# Nanobody variants against a Kribbella substrate-binding family protein

Target, possibly a single domain of this Kribbella protein: MLGYFVETFLMTPTEQDRVRNLLLGFADRAGSQMTAIYMEALDSQPAAIEALIEAARRGDVSAVAITAADSIAAPYRRELDDAGVRLLIARDSP

Starting nanobody (VHH, 126 residues): EVQLVESGGGVVQPGGSLRLSCAASGFTIGDYPMYWYRQAAGIERELIASIFRDGSTYYVKSVKGRFTISRDNSENTMYLQMNSLRAEDTGLYYCAKVKRYNLTIIDFRNPDSFYWGQGTLVTVSS

The two are predicted to dock like this:
Amino acid sequence: MLGYFVETFLMTPTEQDRVRNLLLGFADRAGSQMTAIYMEALDSQPAAIEALIEAARRGDVSAVAITAADSIAAPYRRELDDAGVRLLIARDSP
Amino acid sequence: EVQLVESGGGVVQPGGSLRLSCAASGFTIGDYPMYWYRQAAGIERELIASIFRDGSTYYVKSVKGRFTISRDNSENTMYLQMNSLRAEDTGLYYCAKVKRYNLTIIDFRNPDSFYWGQGTLVTVSS
């Protein structure tokens, strides 16, 4: 499983770590190993989503955990669907 | 220069305990996510525990409840307290520090994502 989240304008390093911990815990509860976590930075070059798509196309990835449905733009969601990769929304455990 | 030195490994009986240390130099340990990995013979290194910049922690299922990761920023040292040790815990234990420009992408399977120590050997046998 891969993880992906977007850096918001005022996001602190501590808040970034909280998201990474959320994604790690989600994969563990889903019985899956988190192999990489991608953060889309405000000025990324190349964009982290492009690196994620490339990793997904290389194979052996069945799912990407995200923090909100709109974290990934529609064209990229279609590329992941074409690669057979599911999008899973990471939520706090009840 | 970044350096990590693990210590505290040894031979213990099943059910025993060990405390591993990771002494860091060349950076401030509290400024980065830090990790413990282990490697059994013939197997790739596996992530077992993480401590984040805010002090929050993550453990894989196989060690959760038995292992505790911690750090002492005044000593620039990270620790792994290992309790209720099992034969399957045998392996070489590494501490790892994420490289600065890899914080946008952390690939837990790629050794080039991290600076590594030399490892400390833990053997659990009766």

The site spanned a target helix beginning near P13 and a neighbouring stretch of loop and strand, Q33 to M39. The nanobody's CDR2 lay against the helix, while its CDR3 paired with the strand through backbone hydrogen bonds. Numbering is sequential along each chain, not by an antibody scheme, and all replacements were in the binder. Every structure and binding effect described here was computed, not measured.

## 1. F52L and R109W

In CDR2, F52 rested against target D17, N21 and L24; in CDR3, R109 touched target T35. Together the replacements greatly weakened predicted binding, and the start remained the working design. No reliable pose emerged. Leucine may have covered the helix less well than a ring, but neither change was isolated.

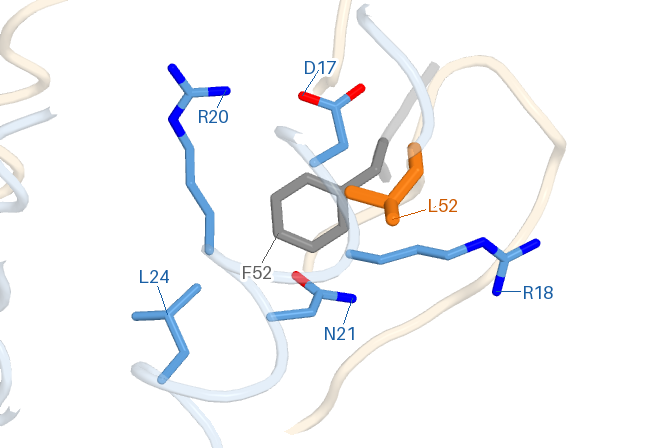
F52L, with the old side chain gray, the new one orange, and target D17, R18, R20, N21 and L24 blue. Each close-up shows one of several predicted models, with close polar atoms joined by dashes; the text follows the consensus of the predictions, so the two can differ.

## 2. F108M

F108 in CDR3 contacted target L24 and M34 through I37, and its backbone hydrogen-bonded to that of T35. In this mutant, predicted recognition was far poorer than in the working design. The complex could not be placed confidently, suggesting that flexible methionine was a poor substitute for a ring bridging helix and strand.

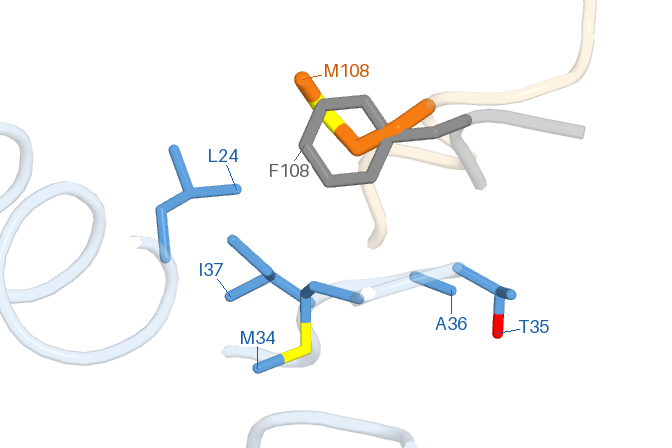
F108M beside target L24 and M34 through I37.

## 3. Y58F and D107V

Y58 in CDR2 leaned on target L24, and D107 in CDR3 on target A36. The takeaway for this pair: predicted binding deteriorated. F58 reached target L24, G25 and D28, while V107 stayed against A36, so the contacts did not explain the loss.

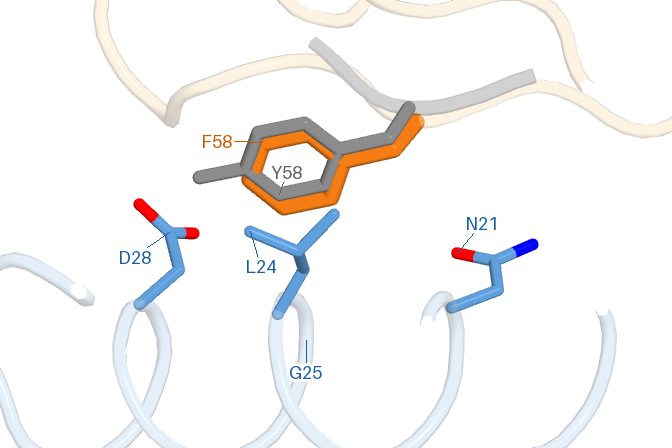
Y58F beside target N21, L24, G25 and D28.

## 4. I106L and F108R

In CDR3, I106 touched target R20 and paired with the I37 backbone, while F108 bridged helix and strand. According to the prediction, this mutant bound far worse than the working design. Its pose was uncertain. Putting a charge among the nonpolar neighbours of F108 was plausibly costly, though I106L may have contributed.

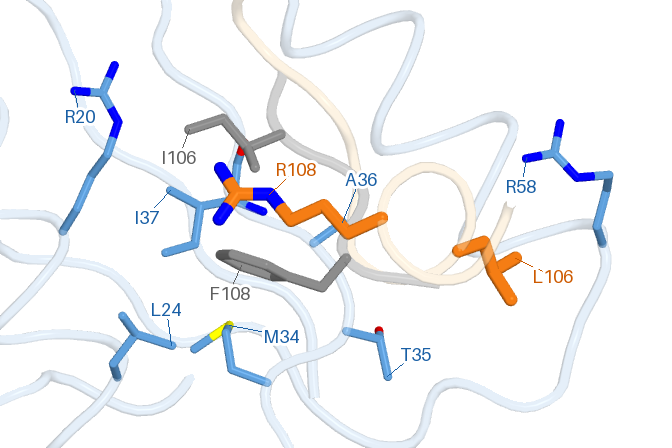
F108R and I106L laid onto the earlier design's pose, near target R20, L24 and M34 through I37.

## 5. R53K

R53 in CDR2 lay against target P13 and D17, hydrogen-bonded to both and formed a salt bridge with D17, close to the like-charged target R20. The replacement weakened predicted binding and left no dependable pose. Lysine kept the charge, so arginine's flat, hydrogen-bonding guanidinium group probably mattered too.

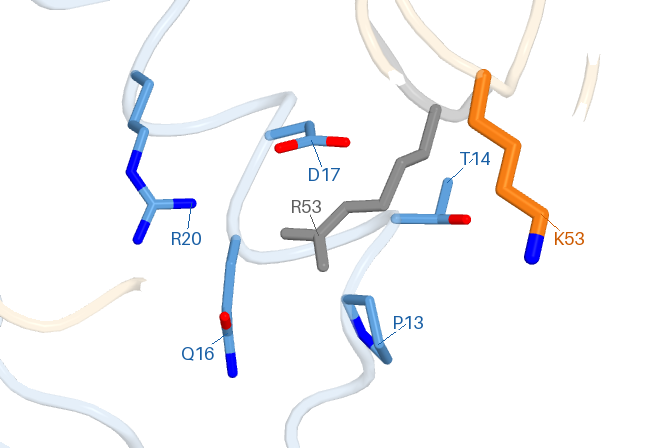
R53K beside target P13, T14, Q16, D17 and R20.

## 6. Y58F and D107L

Binder Y58 touched target L24, and binder D107 touched target A36. Predicted recognition improved, and this mutant became the working design.

F58 spread across target L24, G25 and D28, L107 only grazed target T35, A36 and Y38, and binder D54 lost its salt bridge to target R18. Mutant 3 differed only in having valine at 107, so leucine was the favored of the two, although its faint contacts did not show why. The separate effect of Y58F remained unknown.

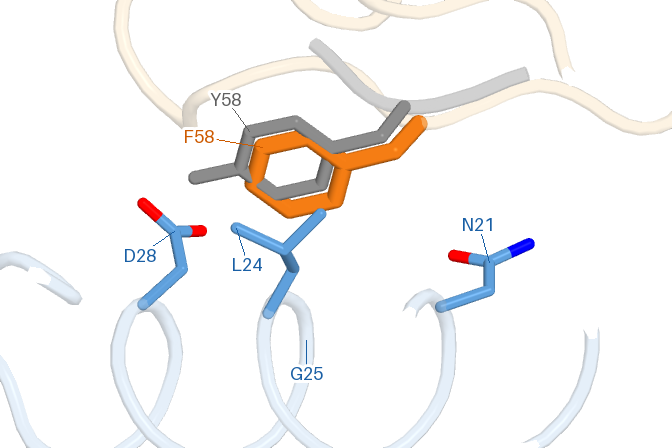
Y58F with target N21, L24, G25 and D28.

## 7. I105F and I106W

In CDR3, I105 sat against target Y38, and I106 paired with the target I37 backbone. These replacements sharply weakened predicted binding. No trustworthy pose was found; one or both aromatic side chains may have been too bulky for the strand pairing.

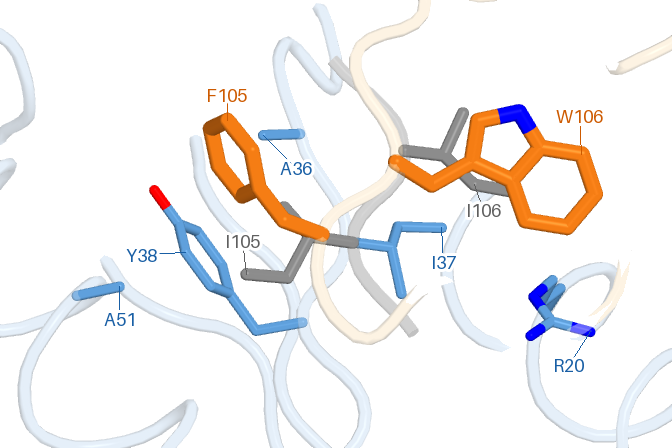
I105F and I106W near target R20, A36, I37, Y38 and A51.

## 8. I105L and F108L

Binder I105 contacted target Y38, while F108 covered target L24 and M34 through I37. This mutant was predicted to bind far worse than the working design. L105 still met target Y38. L108 kept its backbone hydrogen bond but nestled against only target M34 and I37, so reduced coverage was a likely contributor.

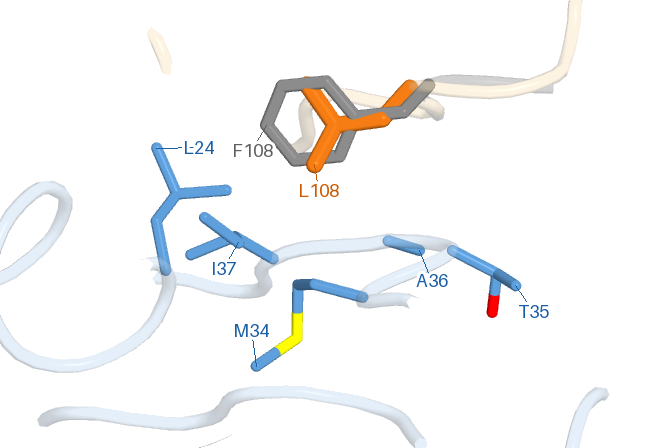
F108L beside target L24 and M34 through I37.

## 9. F52V and F58A

Binder F52 lay over target D17, R20, N21 and L24, and F58 over target L24, G25 and D28. The pair greatly weakened predicted binding, and the pose was unresolved. Shrinking both rings probably removed much of the surface that CDR2 presented to the helix.

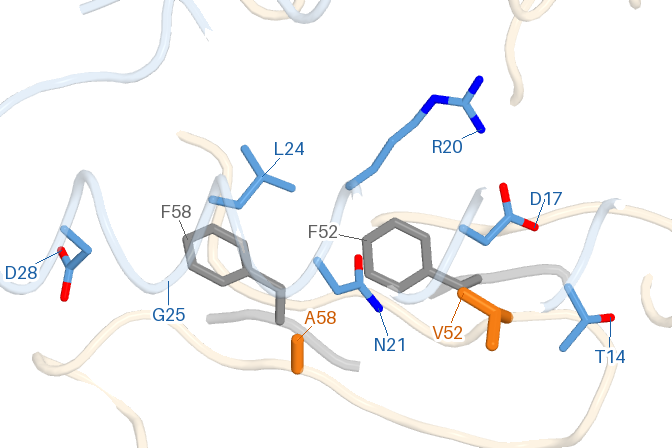
F52V and F58A near target D17, R20, N21, L24, G25 and D28.

## 10. S113Y

S113 in CDR3 had no consistent target contact. The takeaway here: predicted binding held about steady, and the replacement was not kept. Y113 also made no lasting contact, which fit the outcome. The salt bridge from binder D54 to target R18 returned without evident benefit.

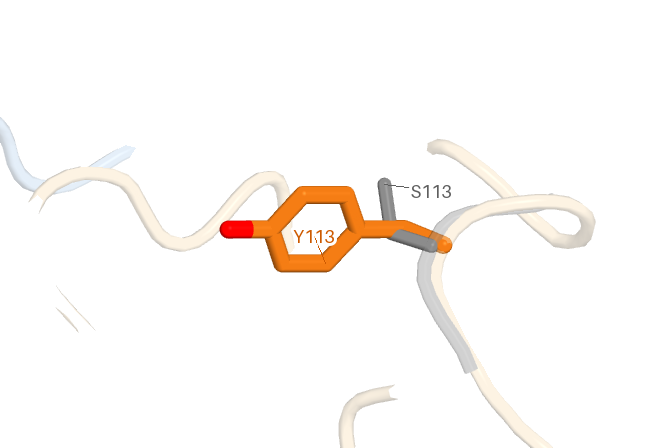
S113Y, with no target residue near enough to draw.

## 11. R53H

Binder R53 touched target P13 and held target D17 through a salt bridge and a backbone hydrogen bond. With histidine, predicted recognition was far poorer than in the working design. No reliable pose emerged. Shorter and mostly neutral, histidine probably could not sustain the salt bridge.

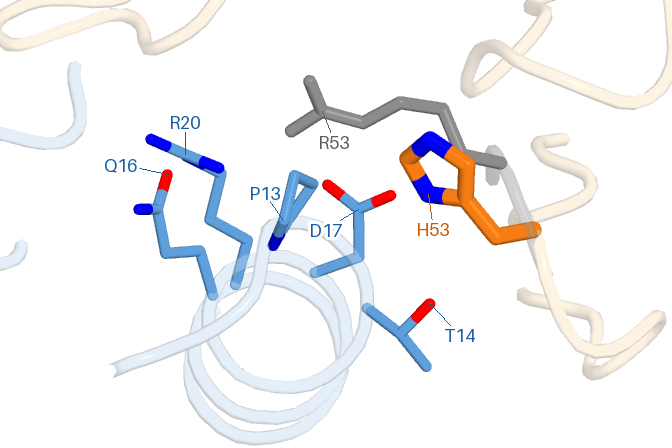
R53H beside target P13, T14, Q16, D17 and R20.

## 12. F108L

Binder F108, spanning target L24 and M34 through I37, was now replaced by leucine alone. By the prediction, this mutant bound worse than the working design. L108 retained target M34, T35, I37 and the backbone hydrogen bond but lost L24 and A36, apparently too small to bridge the site. The larger drop in mutant 8 suggested that I105L had added a cost there.

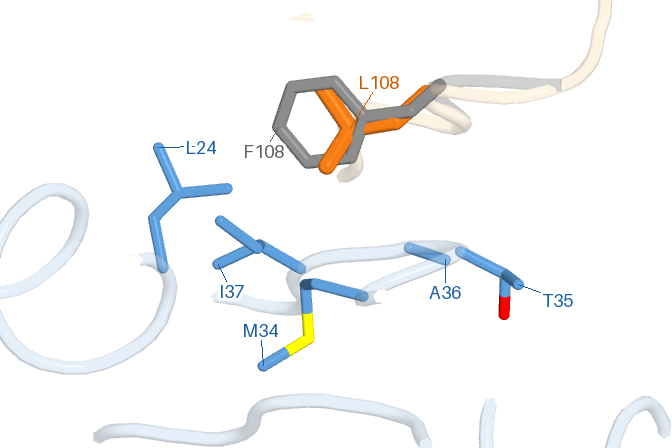
F108L with target L24 and M34 through I37.

## 13. L103P

L103 in CDR3 hydrogen-bonded to target R20 through its backbone. L103P strengthened predicted binding and joined the working design.

P103 kept that bond. Elsewhere, binder Y101 gained contact with target P13, and binder F52 lost contact with target L24. Proline restricts backbone rotation, so it may have held the loop in a shape suited to the site.

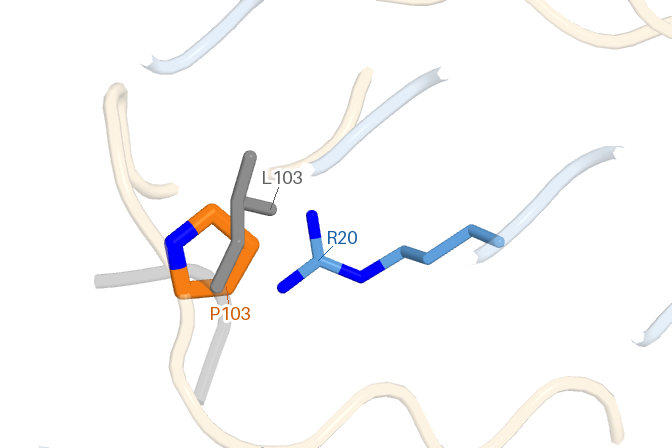
L103P beside target R20.

## 14. I105Y and F108R

Binder I105 still rested on target Y38, and F108 on target L24 and M34 through I37. Predicted recognition by this mutant was far poorer than by the working design, and its placement was uncertain. As in mutant 4, arginine in a nonpolar patch was a likely cause, but again it was not isolated.

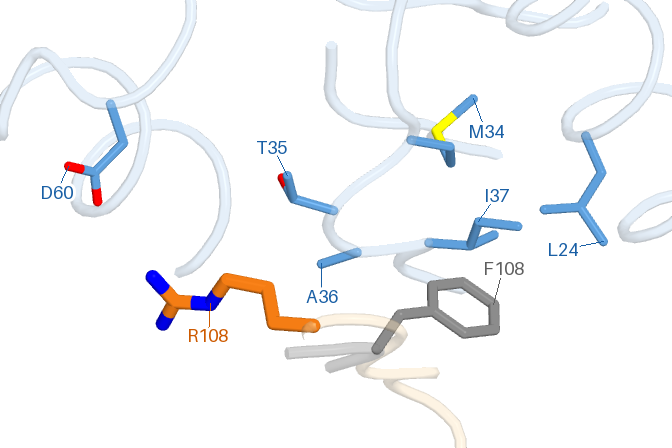
F108R near target L24, M34 through I37, and D60.

## 15. I29L and R109N

I29 in CDR1 had no stable target contact, while R109 hydrogen-bonded to target Q33 and touched T35. The takeaway for these two: predicted binding improved, and both entered the working design.

N109 kept the bond to target Q33 but not the T35 contact, and L29 stayed outside the interface. A shorter, neutral side chain may have made that bond at less cost, but the contacts did not explain the gain, and neither replacement could be credited alone.

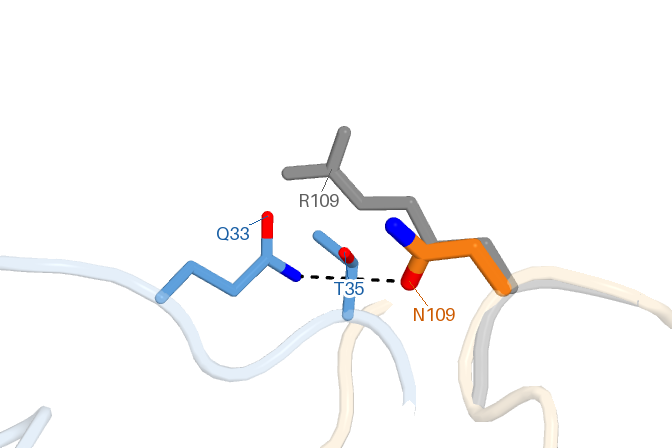
R109N beside target Q33 and T35.

## 16. V98D and Y101L

In CDR3, V98 made no lasting target contact, and Y101 touched target P13. This mutant was predicted to bind about as well as the working design, which was retained. Neither new residue engaged the target consistently. Binder N102 lost a hydrogen bond to target Q16, and binder R53 no longer sat near target R20, so reduced repulsion may have offset the lost contacts.

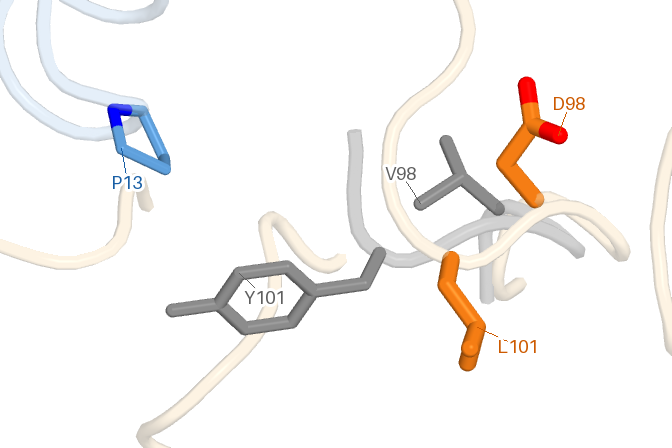
Y101L and V98D, with target P13.

## 17. F58M

Binder F58 covered target L24, G25 and D28. F58M weakened predicted binding and was not kept. M58 touched only target L24, suggesting that a flat ring better fit the shallow helix surface around G25.

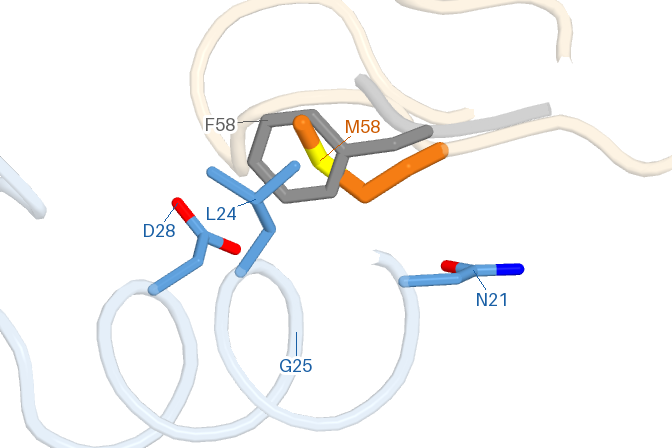
F58M beside target N21, L24, G25 and D28.

## The final design

Mutant 15 ranked best overall, with predicted binding far better than that of the start. It carried I29L, Y58F, L103P, D107L and R109N, and its interface was modelled with confidence.

Final sequence: EVQLVESGGGVVQPGGSLRLSCAASGFTLGDYPMYWYRQAAGIERELIASIFRDGSTFYVKSVKGRFTISRDNSENTMYLQMNSLRAEDTGLYYCAKVKRYNPTIILFNNPDSFYWGQGTLVTVSS

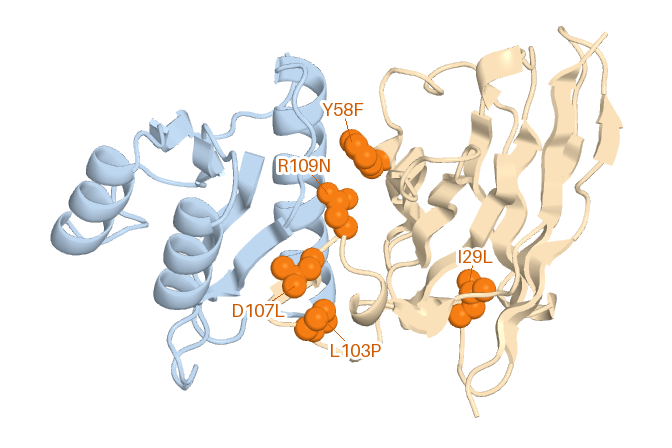
The final complex, with the target pale blue, the binder pale orange and side chains differing from the start as orange spheres.

## What the target wanted

Along the strand, the predictions favored backbone pairing of binder T104, I106 and F108 with target M39, I37 and T35, respectively. Position 108 did best with phenylalanine, which also reached the helix; every mutant with methionine, leucine or arginine there fell behind. Isoleucine remained the safest choice at binder 105 and 106, although alternatives were tested only in pairs.

Along the helix, the predictions favored binder R53 over lysine or histidine opposite target D17, and flat rings at binder 58 and, less certainly, 52. Designs with smaller or more flexible side chains in place of those rings ranked lower.

Around this core, they favored proline at binder 103, leucine over valine at 107 alongside F58, and N109 together with L29. Changes at binder 113, or at 98 and 101 together, made little predicted difference.